Q: The target is a bacterial four helix bundle protein: MEYQDIDERTFKFSVRVIKMVLCLPNNVASWKIGGQVISSSTSINSNIVHARAGISKKDFVNHMRIALKEGKETKRWLEMIVAANLMNFKRLELLIKESNEIICILVTIIKKSIKSKY
The starting binder is a nanobody, numbered sequentially: QVQLQESGGGLVQAGGSLRLSCAASGTIFSIFQAGWYRQAPGKERELVAGIILNIFTKYADSVKGRFTISRDNAKNTVYLQMNSLKPEDTAVYYCAVRLRRGGTSSSAQLYWGQGTQVTVSS

In silico complex, binder last:
């Protein structure tokens, strides 16, 4: 279950992001930025699933690096939503914290995967 | 190079119905996020209805229960069924879509339609 935990954790994280975006104002900025953050957050989990399906270490590391990139992008979009005052700061603080934790986990996985081959 | 073709607008009596269509062409990418916006003269453009991942929908309070957003994945087309139309619904309606390329969001671009006029007479 630790392996399933990161898959489930990133899935749950993306659902939290979607639900947050559905609460944003009905203006163009909110829907544009909201769409970006939904796309990046759902891509984290998608790339972890693809990394698991890969048959080589190279494929695994490549997909995990994409997941990490998407995690960092997600954090930046969440910070942009706060900076633009599109949502309550208190609510996004917990999502931003979770994005940081996911980023740290992905960095650790990538580092272990590169070193374990030798 | 992505083109959106909006159709289905026009003049309708209050209480009537219209169905707007927005077809995306010039791409092999699927629609990830879609929305219908409207703008009346002198007002800001507002989101009327949105759909994400074919599952999550959002509606403006003023249209809940009257309007329905849907899509046809095979045709890359988004629809807005507008029932029980009111003069207050008179506006230019715009389709906006976000396409998703593979498993990455970095290329997800938002595209806008040209707009279609909906006029509801009393």
């Amino acid at each position: 279950m630790e392996y399933q935990d990161i898959d489930e954790r990133t899935f749950k994280f993306s659902v939290r992001v979607i639900k947050m975006v559905l609460c944003l104002p009905n203006n163009v900025a909110s829907w544009k930025i909201g769409g970006q953050v939904i796309s990046s957050s759902t891509s984290i989990n998608s790339n972890i699933v693809h990394a698991r399906a890969g048959i080589s270490k190279k494929d695994f590391v490549n997909h995990m690096r994409i997941a990490l990139k998407e995690g960092k992008e997600t954090k930046r979009w969440l910070e942009m939503i706060v900076a633009a005052n599109l949502m309550n700061f208190k609510r996004l603080e917990l999502l931003i914290k979770e994005s940081n934790e996911i980023i740290c986990i992905l960095v650790t996985i990538i580092k272990k995967s590169i070193k374990s081959k030798y | 190079q992505v083109q959106l073709q909006e159709s289905g607008g026009g003049l309708v009596q209050a209480g009537g119905s219209l169905r707007l269509s927005c077809a995306a062409s010039g791409t092999i990418f699927s629609i990830f996020q879609a929305g219908w916006y409207r703008q009346a003269p002198g007002k800001e453009r507002e989101l009327v209805a949105g759909i994400i991942l074919n599952i999550f929908t959002k509606y403006a309070d003023s249209v809940k229960g009257r309007f329905t957003i849907s899509r046809d994945n095979a045709k890359n087309t988004v629809y807005l069924q507008m029932n029980s139309l009111k003069p207050e619904d008179t506006a230019v309606y715009y389709c906006a879509v976000r396409l998703r390329r593979g498993g990455t969001s970095s290329s997800a671009q938002l595209y806008w339609g040209q707009g279609t006029q909906v006029t509801v007479s009393s």

A: All structures and binding effects here are computed, not measured.

Q: The first candidate changes binder glycine 35 to alanine and arginine 100 to leucine. Gly35 grazes target Trp31; Arg100 hydrogen-bonds to target Thr42 and Ser43. Which way does affinity shift?

A: Sharply downward, by prediction. No reliable pose emerges. Leucine cannot make those bonds and alanine may crowd Trp31, but their effects are inseparable.

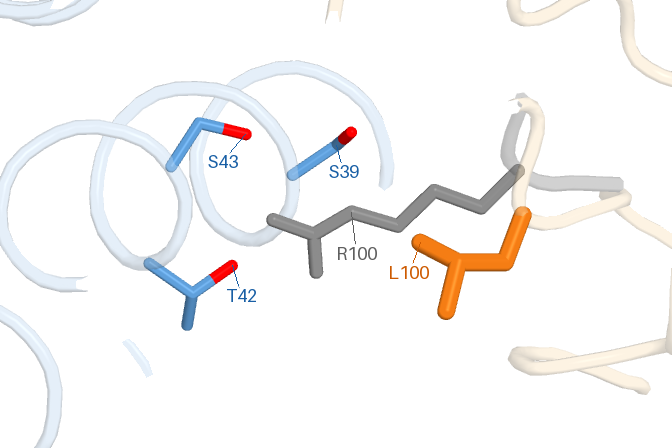
Arginine 100 to leucine, overlaid on the earlier pose near Thr42 and Ser43, with old side chain gray, new orange and target blue. Dashes in these pictures mark polar contacts in a single prediction; the text goes by what most predictions agree on, which may be fewer bonds.

Q: Is phenylalanine 32 to tyrosine, with serine 106 to tyrosine, a downgrade? Phe32 lies against target Ile38 and Ser39; Ser106 has no stable contact.

A: Yes, a large predicted downgrade. The placement becomes uncertain; either bulkier side chain might obstruct docking.

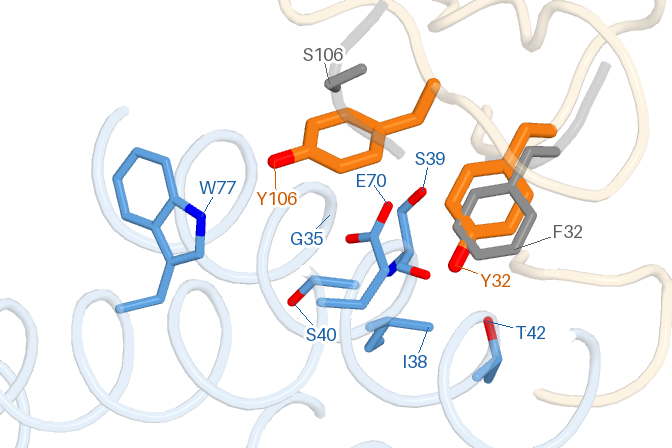
Tyrosines substituted at 32 and 106, near target Ile38, Ser39 and Glu70.

Q: After glutamine 33 to alanine and isoleucine 55 to threonine, how well does it bind? Gln33 touches target Trp31 and hydrogen-bonds to its backbone; Ile55 makes no lasting contact.

A: Probably less well. Neither replacement engages the target, so losing the Trp31 contact is a plausible cause.

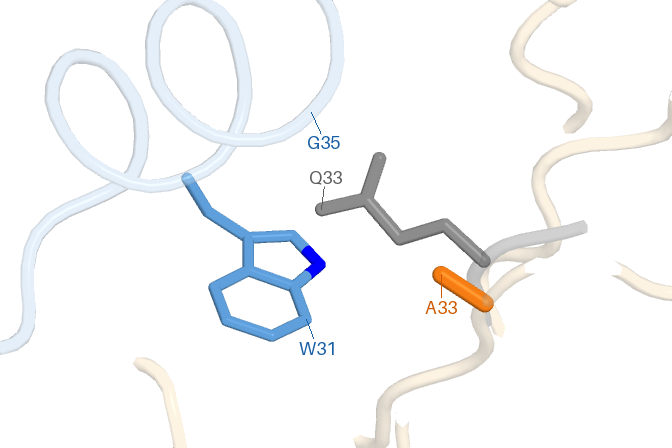
Glutamine 33 to alanine, beside target Trp31 and Gly35.

Q: Does glutamine 33 to methionine, alone, weaken or strengthen the grip near target Trp31?

A: It is predicted to strengthen it, and this becomes the baseline. Met33 gives up the hydrogen bond but covers target Trp31 and Gly35, while binder Ile52 reaches target Ile18. Nonpolar coverage seems more valuable here than that bond.

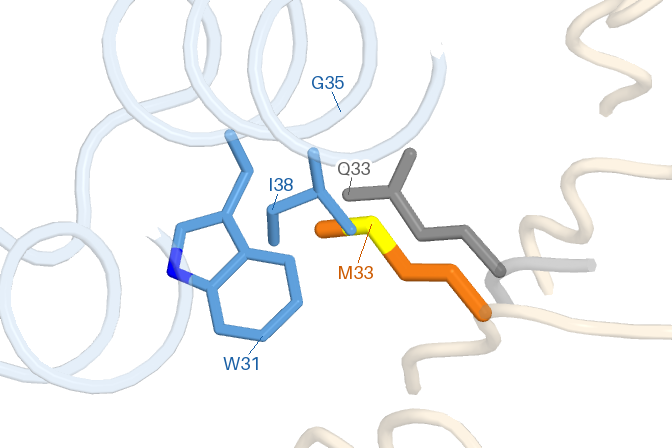
Glutamine 33 to methionine, among target Trp31, Gly35 and Ile38.

Q: Does phenylalanine 56 to tyrosine, with serine 105 to leucine, favour binding? Phe56 rests on target Ile18 and Leu22; Ser105 touches target Ser39 and Ser40 and hydrogen-bonds to Glu70.

A: The model strongly disfavours it. Tyr56 keeps both contacts, but Leu105 makes only a backbone bond to Ser39, and binder Arg100 releases target Thr42. A disturbed CDR3 loop or a hydroxyl in greasy surroundings could be responsible.

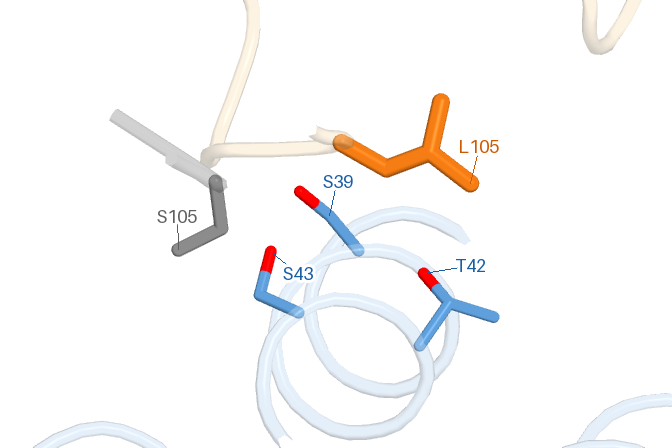
Serine 105 to leucine, old binder overlaid on the new pose, near target Ser39, Thr42 and Ser43.

Q: Where does affinity go with phenylalanine 32 to methionine and threonine 104 to serine? Phe32 contacts target Ile38 and Ser39; Thr104 brushes target Ser43, Ile66 and Glu70.

A: It likely drops. Met32 keeps both partners and adds target Gly35, while Ser104 slips off Ile66. The contacts offer no clear explanation.

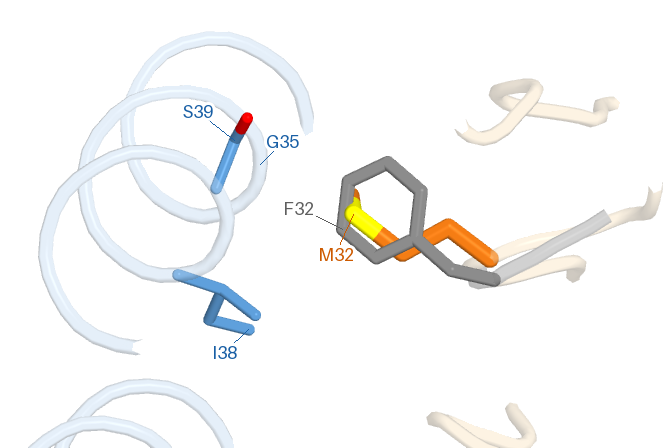
Phenylalanine 32 to methionine, beside target Gly35, Ile38 and Ser39.

Q: Ile52 sits against target Ile18, Trp31 and Ile38. Is isoleucine 52 to leucine a downgrade?

A: Yes, a steep one in the model. Leu52 trades Ile18 for target Leu22. Since the residues are isomers, this hydrophobic patch apparently discriminates by shape.

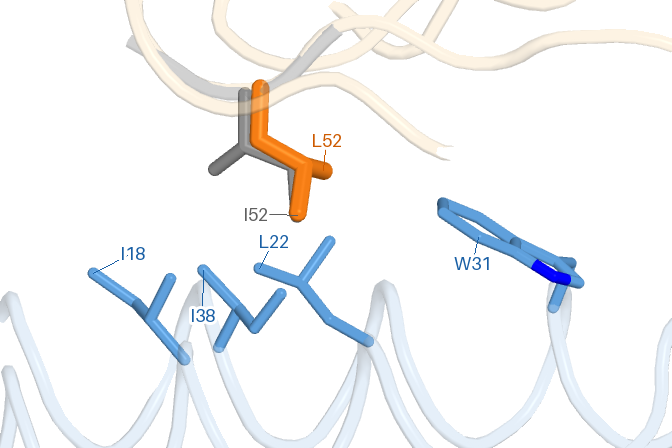
Isoleucine 52 to leucine, among target Ile18, Leu22, Trp31 and Ile38.

Q: Gly50 only skims target Trp31. How does it bind after glycine 50 to serine?

A: Probably far less well, with no dependable pose. Glycine may leave room that the tryptophan needs.

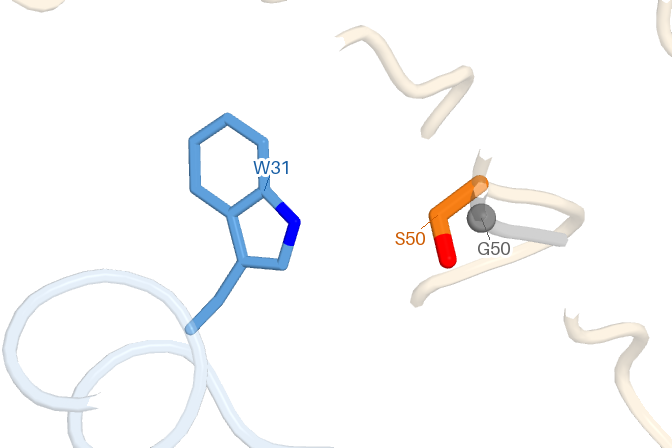
Glycine 50 to serine, beside target Trp31.

Q: What happens to the grip with lysine 58 to glutamine and serine 105 to threonine? Lys58 touches target Leu22 and Trp31, and hydrogen-bonds to Asn26 and the Leu22 and Leu24 backbones. Ser105 bonds to target Glu70.

A: It is expected to weaken greatly, and docking is unresolved. Lysine's charge suits the exposed carbonyls at a helix end, which glutamine may serve poorly, though neither substitution is isolated.

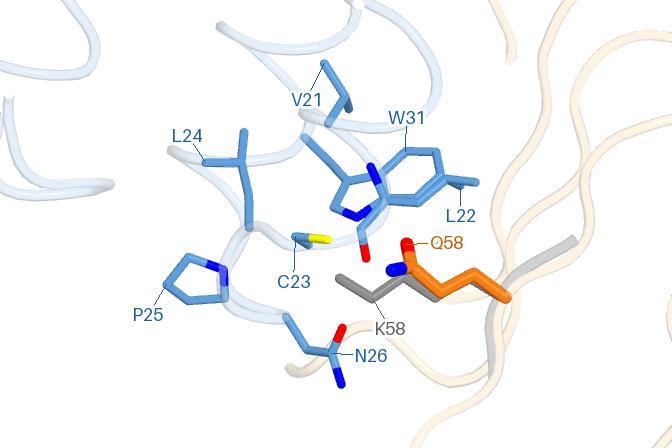
Lysine 58 to glutamine, overlaid on the earlier pose near target Leu22, Leu24 and Asn26.

Q: Arg100 bonds to target Thr42, and Ser105 to Glu70. Do arginine 100 to leucine and serine 105 to histidine favour binding?

A: They disfavour it, computationally. Leu100 loses contact and His105 touches only target Ser39. Losing both hydrogen bonds may explain it.

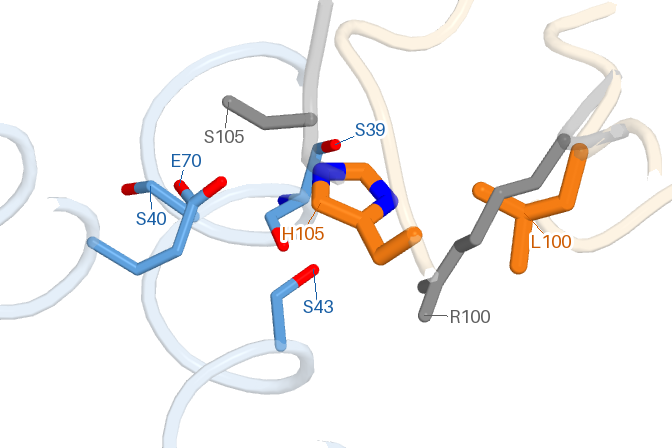
Serine 105 to histidine and arginine 100 to leucine, old binder overlaid on the new pose, near target Ser39 and Glu70.

Q: Which direction for serine 105 to threonine with leucine 110 to glycine? Ser105 bonds to target Glu70; Leu110 leans on target Lys32.

A: Neither; affinity is likely about unchanged, so the baseline stays. Thr105 bonds through its backbone to target Ser43, while Gly110 and binder Arg98 let go of Lys32. The original contacts look dispensable in this combination.

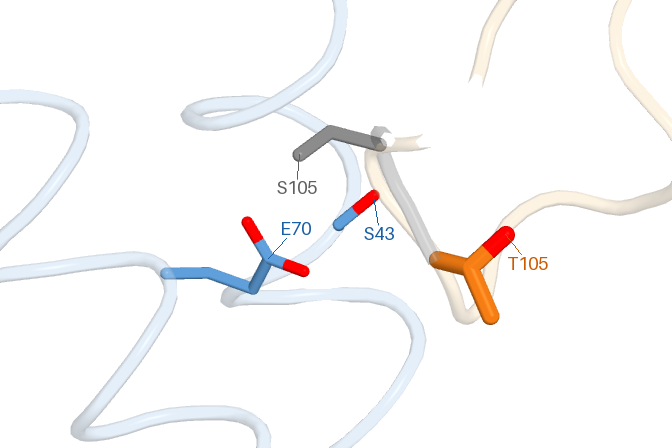
Serine 105 to threonine, old binder overlaid on the new pose, near target Ser43 and Glu70.

Q: Is isoleucine 52 to lysine, with arginine 98 to lysine, a downgrade? Ile52 occupies the hydrophobic patch; Arg98 touches target Gly35 and bonds to the Lys32 backbone.

A: Yes, a severe predicted one, without a credible pose. Burying a charge at 52 is the likelier problem, though unproven.

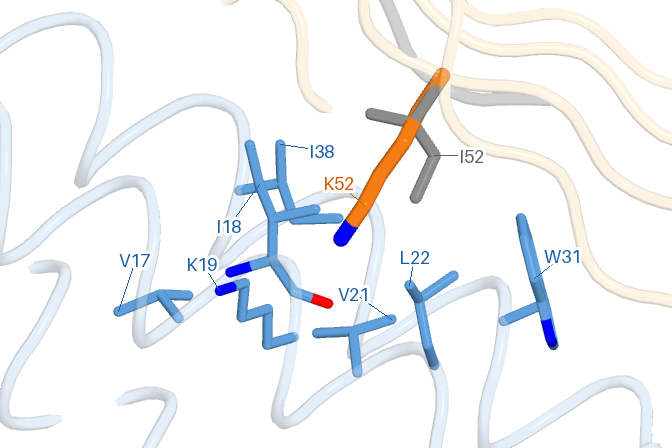
Isoleucine 52 to lysine, overlaid on the earlier pose near target Ile18, Trp31 and Ile38.

Q: And after isoleucine 52 to serine, in that same patch, with serine 105 to threonine, near target Glu70?

A: It probably binds much less well, and no pose is trustworthy. Thr105 is tolerated in another candidate, which points to serine leaving the patch unfilled.

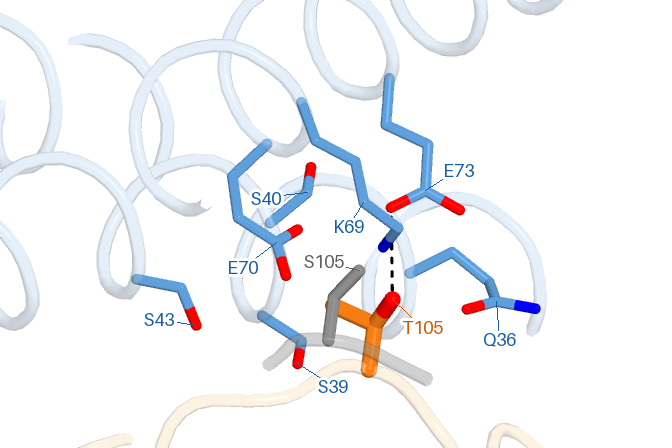
Serine 105 to threonine, near target Ser39, Ser40 and Glu70.

Q: Do arginine 98 to phenylalanine and glycine 103 to glutamate weaken or strengthen the grip? Arg98 meets target Lys32 and Gly35; Gly103 grazes target Ser43.

A: They strengthen it in the model, making a new baseline. Phe98 lies over Lys32 and Gly35, while Glu103 touches target Ser46 and makes backbone bonds to it and Ser43. Binder Ile52 also reaches target Leu22. Either substitution may contribute; glycine leaves a flat helix surface that could suit a ring.

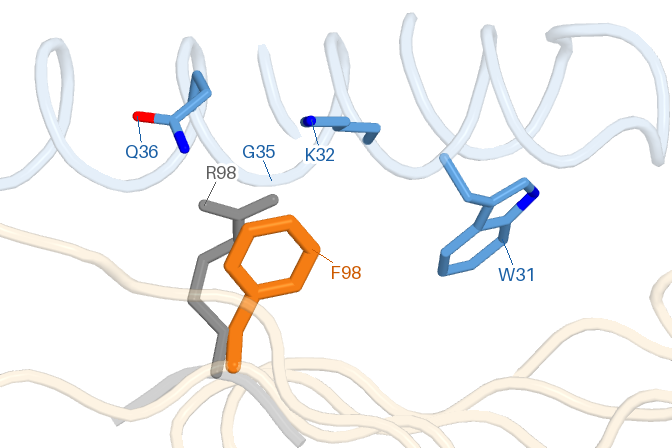
Arginine 98 to phenylalanine, beside target Lys32 and Gly35.

Q: Does glycine 50 to lysine, with phenylalanine 98 to tyrosine, favour binding? Gly50 skims target Trp31; Phe98 covers target Lys32 and Gly35.

A: Predictions weigh heavily against it. Both replacements contact Trp31, and Tyr98 hydrogen-bonds to target Gln36 and the Lys32 backbone. However, binder Tyr37 and Arg45 lose target Val28, and Met33 loses Gly35. Crowding at 50 would fit the serine result.

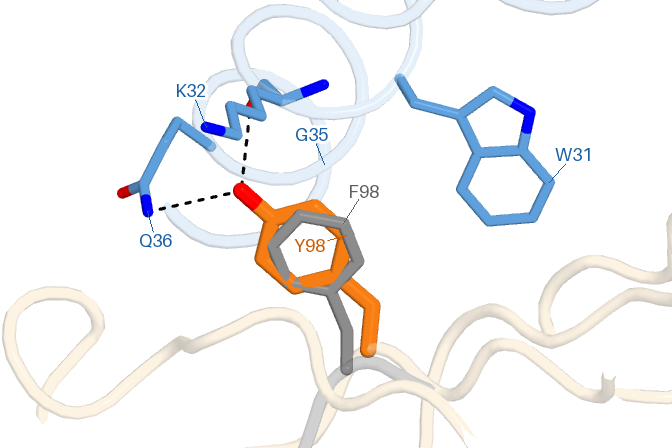
Phenylalanine 98 to tyrosine, near target Trp31, Lys32 and Gln36.

Q: Which way for isoleucine 52 to leucine with alanine 108 to serine? Ile52 contacts target Ile18, Leu22, Trp31 and Ile38; Ala108 brushes target Gln36 and Ser39.

A: Likely downward. Ser108 gains a hydrogen bond to Ser39, but Leu52 again misses Ile18, suggesting the same shape mismatch.

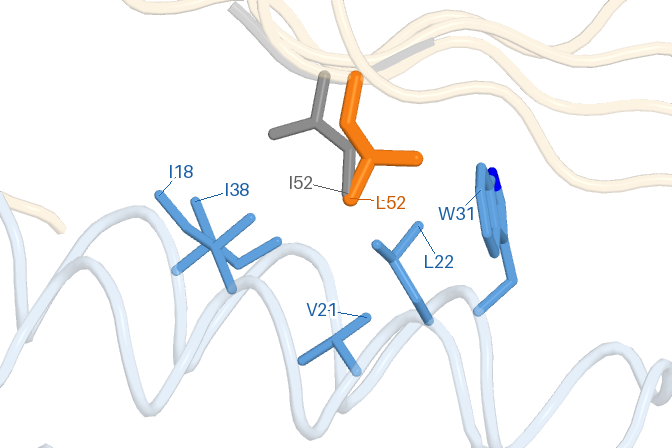
Isoleucine 52 to leucine, near target Ile18, Leu22 and Ile38.

Q: Is phenylalanine 98 to leucine, with leucine 110 to valine, a downgrade? Both original residues touch target Lys32.

A: Yes, by prediction. Leu98 keeps only target Gly35 and Val110 makes no stable contact. Both may be too short to reach Lys32.

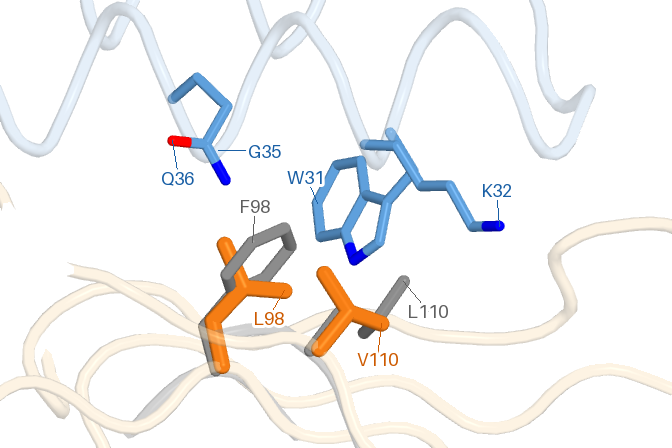
Phenylalanine 98 to leucine and leucine 110 to valine, near target Lys32 and Gly35.

Q: How does it bind after leucine 110 to tyrosine, alone, beside target Lys32?

A: Probably about as well, and the baseline stands. Tyr110 also rests on Lys32; extra bulk seems to add nothing.

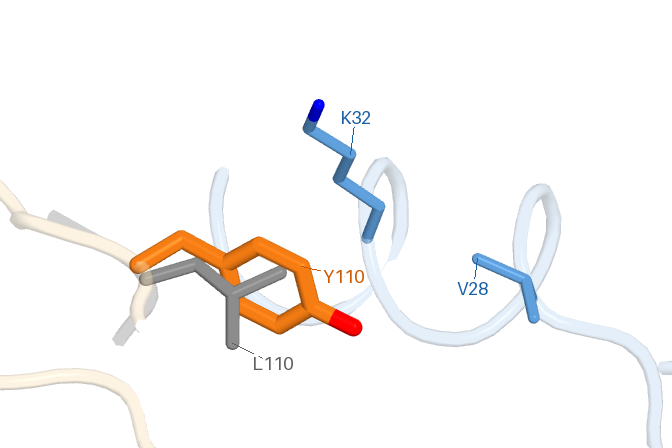
Leucine 110 to tyrosine, near target Val28 and Lys32.

Q: Do serine 105 to aspartate and leucine 110 to aspartate weaken or strengthen the grip? Ser105 now bonds through its backbone to target Ser43; Leu110 touches target Lys32.

A: They are predicted to strengthen it, and both are kept. Asp110 forms a salt bridge with Lys32, while Asp105 only brushes Ser43 and target Glu70. Binder Tyr37, Ala96 and Phe98 gain target Trp31 as Ile52 and Lys58 lose it. Charge pairing is a plausible, though not isolated, cause.

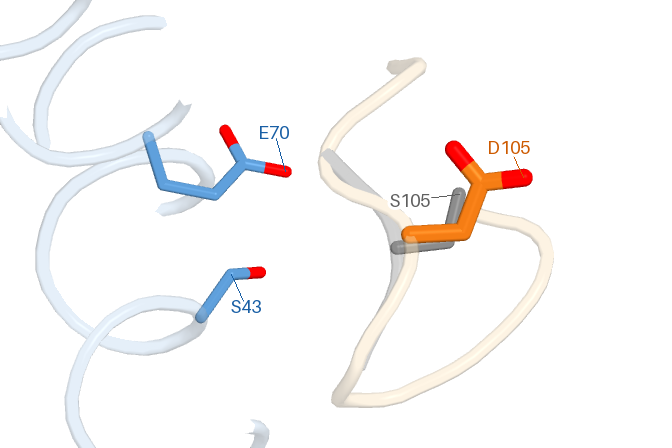
Serine 105 to aspartate, near target Ser43 and Glu70.

Q: Which design is best overall?

A: This last one, with Met33, Phe98, Glu103, Asp105 and Asp110, has a confident modelled interface and is predicted to far outperform the start: QVQLQESGGGLVQAGGSLRLSCAASGTIFSIFMAGWYRQAPGKERELVAGIILNIFTKYADSVKGRFTISRDNAKNTVYLQMNSLKPEDTAVYYCAVFLRRGETDSSAQDYWGQGTQVTVSS

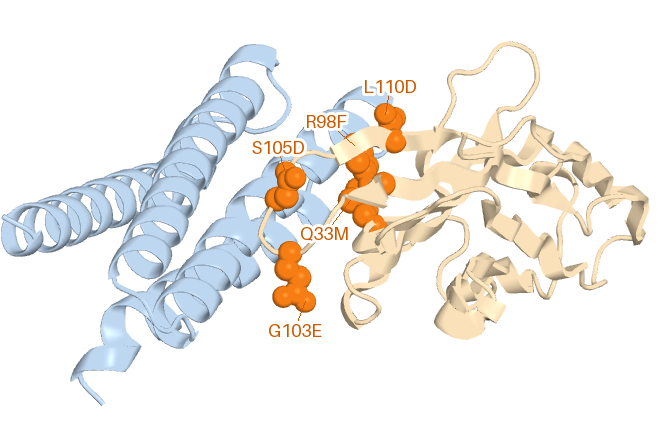
The final complex, target pale blue and binder pale orange, with substituted side chains as orange spheres.

Q: What does this target want from a binder?

A: The predictions favour well-fitted nonpolar side chains: binder Ile52 and Phe56 on the target's Ile18 and Leu22 patch, and Phe32, Met33 and Phe98 along its Trp31 to Ser39 stretch, with framework residues covering target Val28 and Trp31.

Around these, they favour polar partners: binder Lys58 at the helix end near target Leu22 to Asn26, Arg100 at Thr42, Asp110 at Lys32, and the loop carrying Glu103 and Asp105 along Ser39 to Asn47, with binder Ser106 bonding to target Glu70 and Glu73.

They argue against replacing binder Gly50 or Ile52, even conservatively at 52, and against shrinking Met33 to alanine. More tentatively, since these come from paired substitutions, they discourage bulky residues at 105 and 106 and leucine at 98 or 100.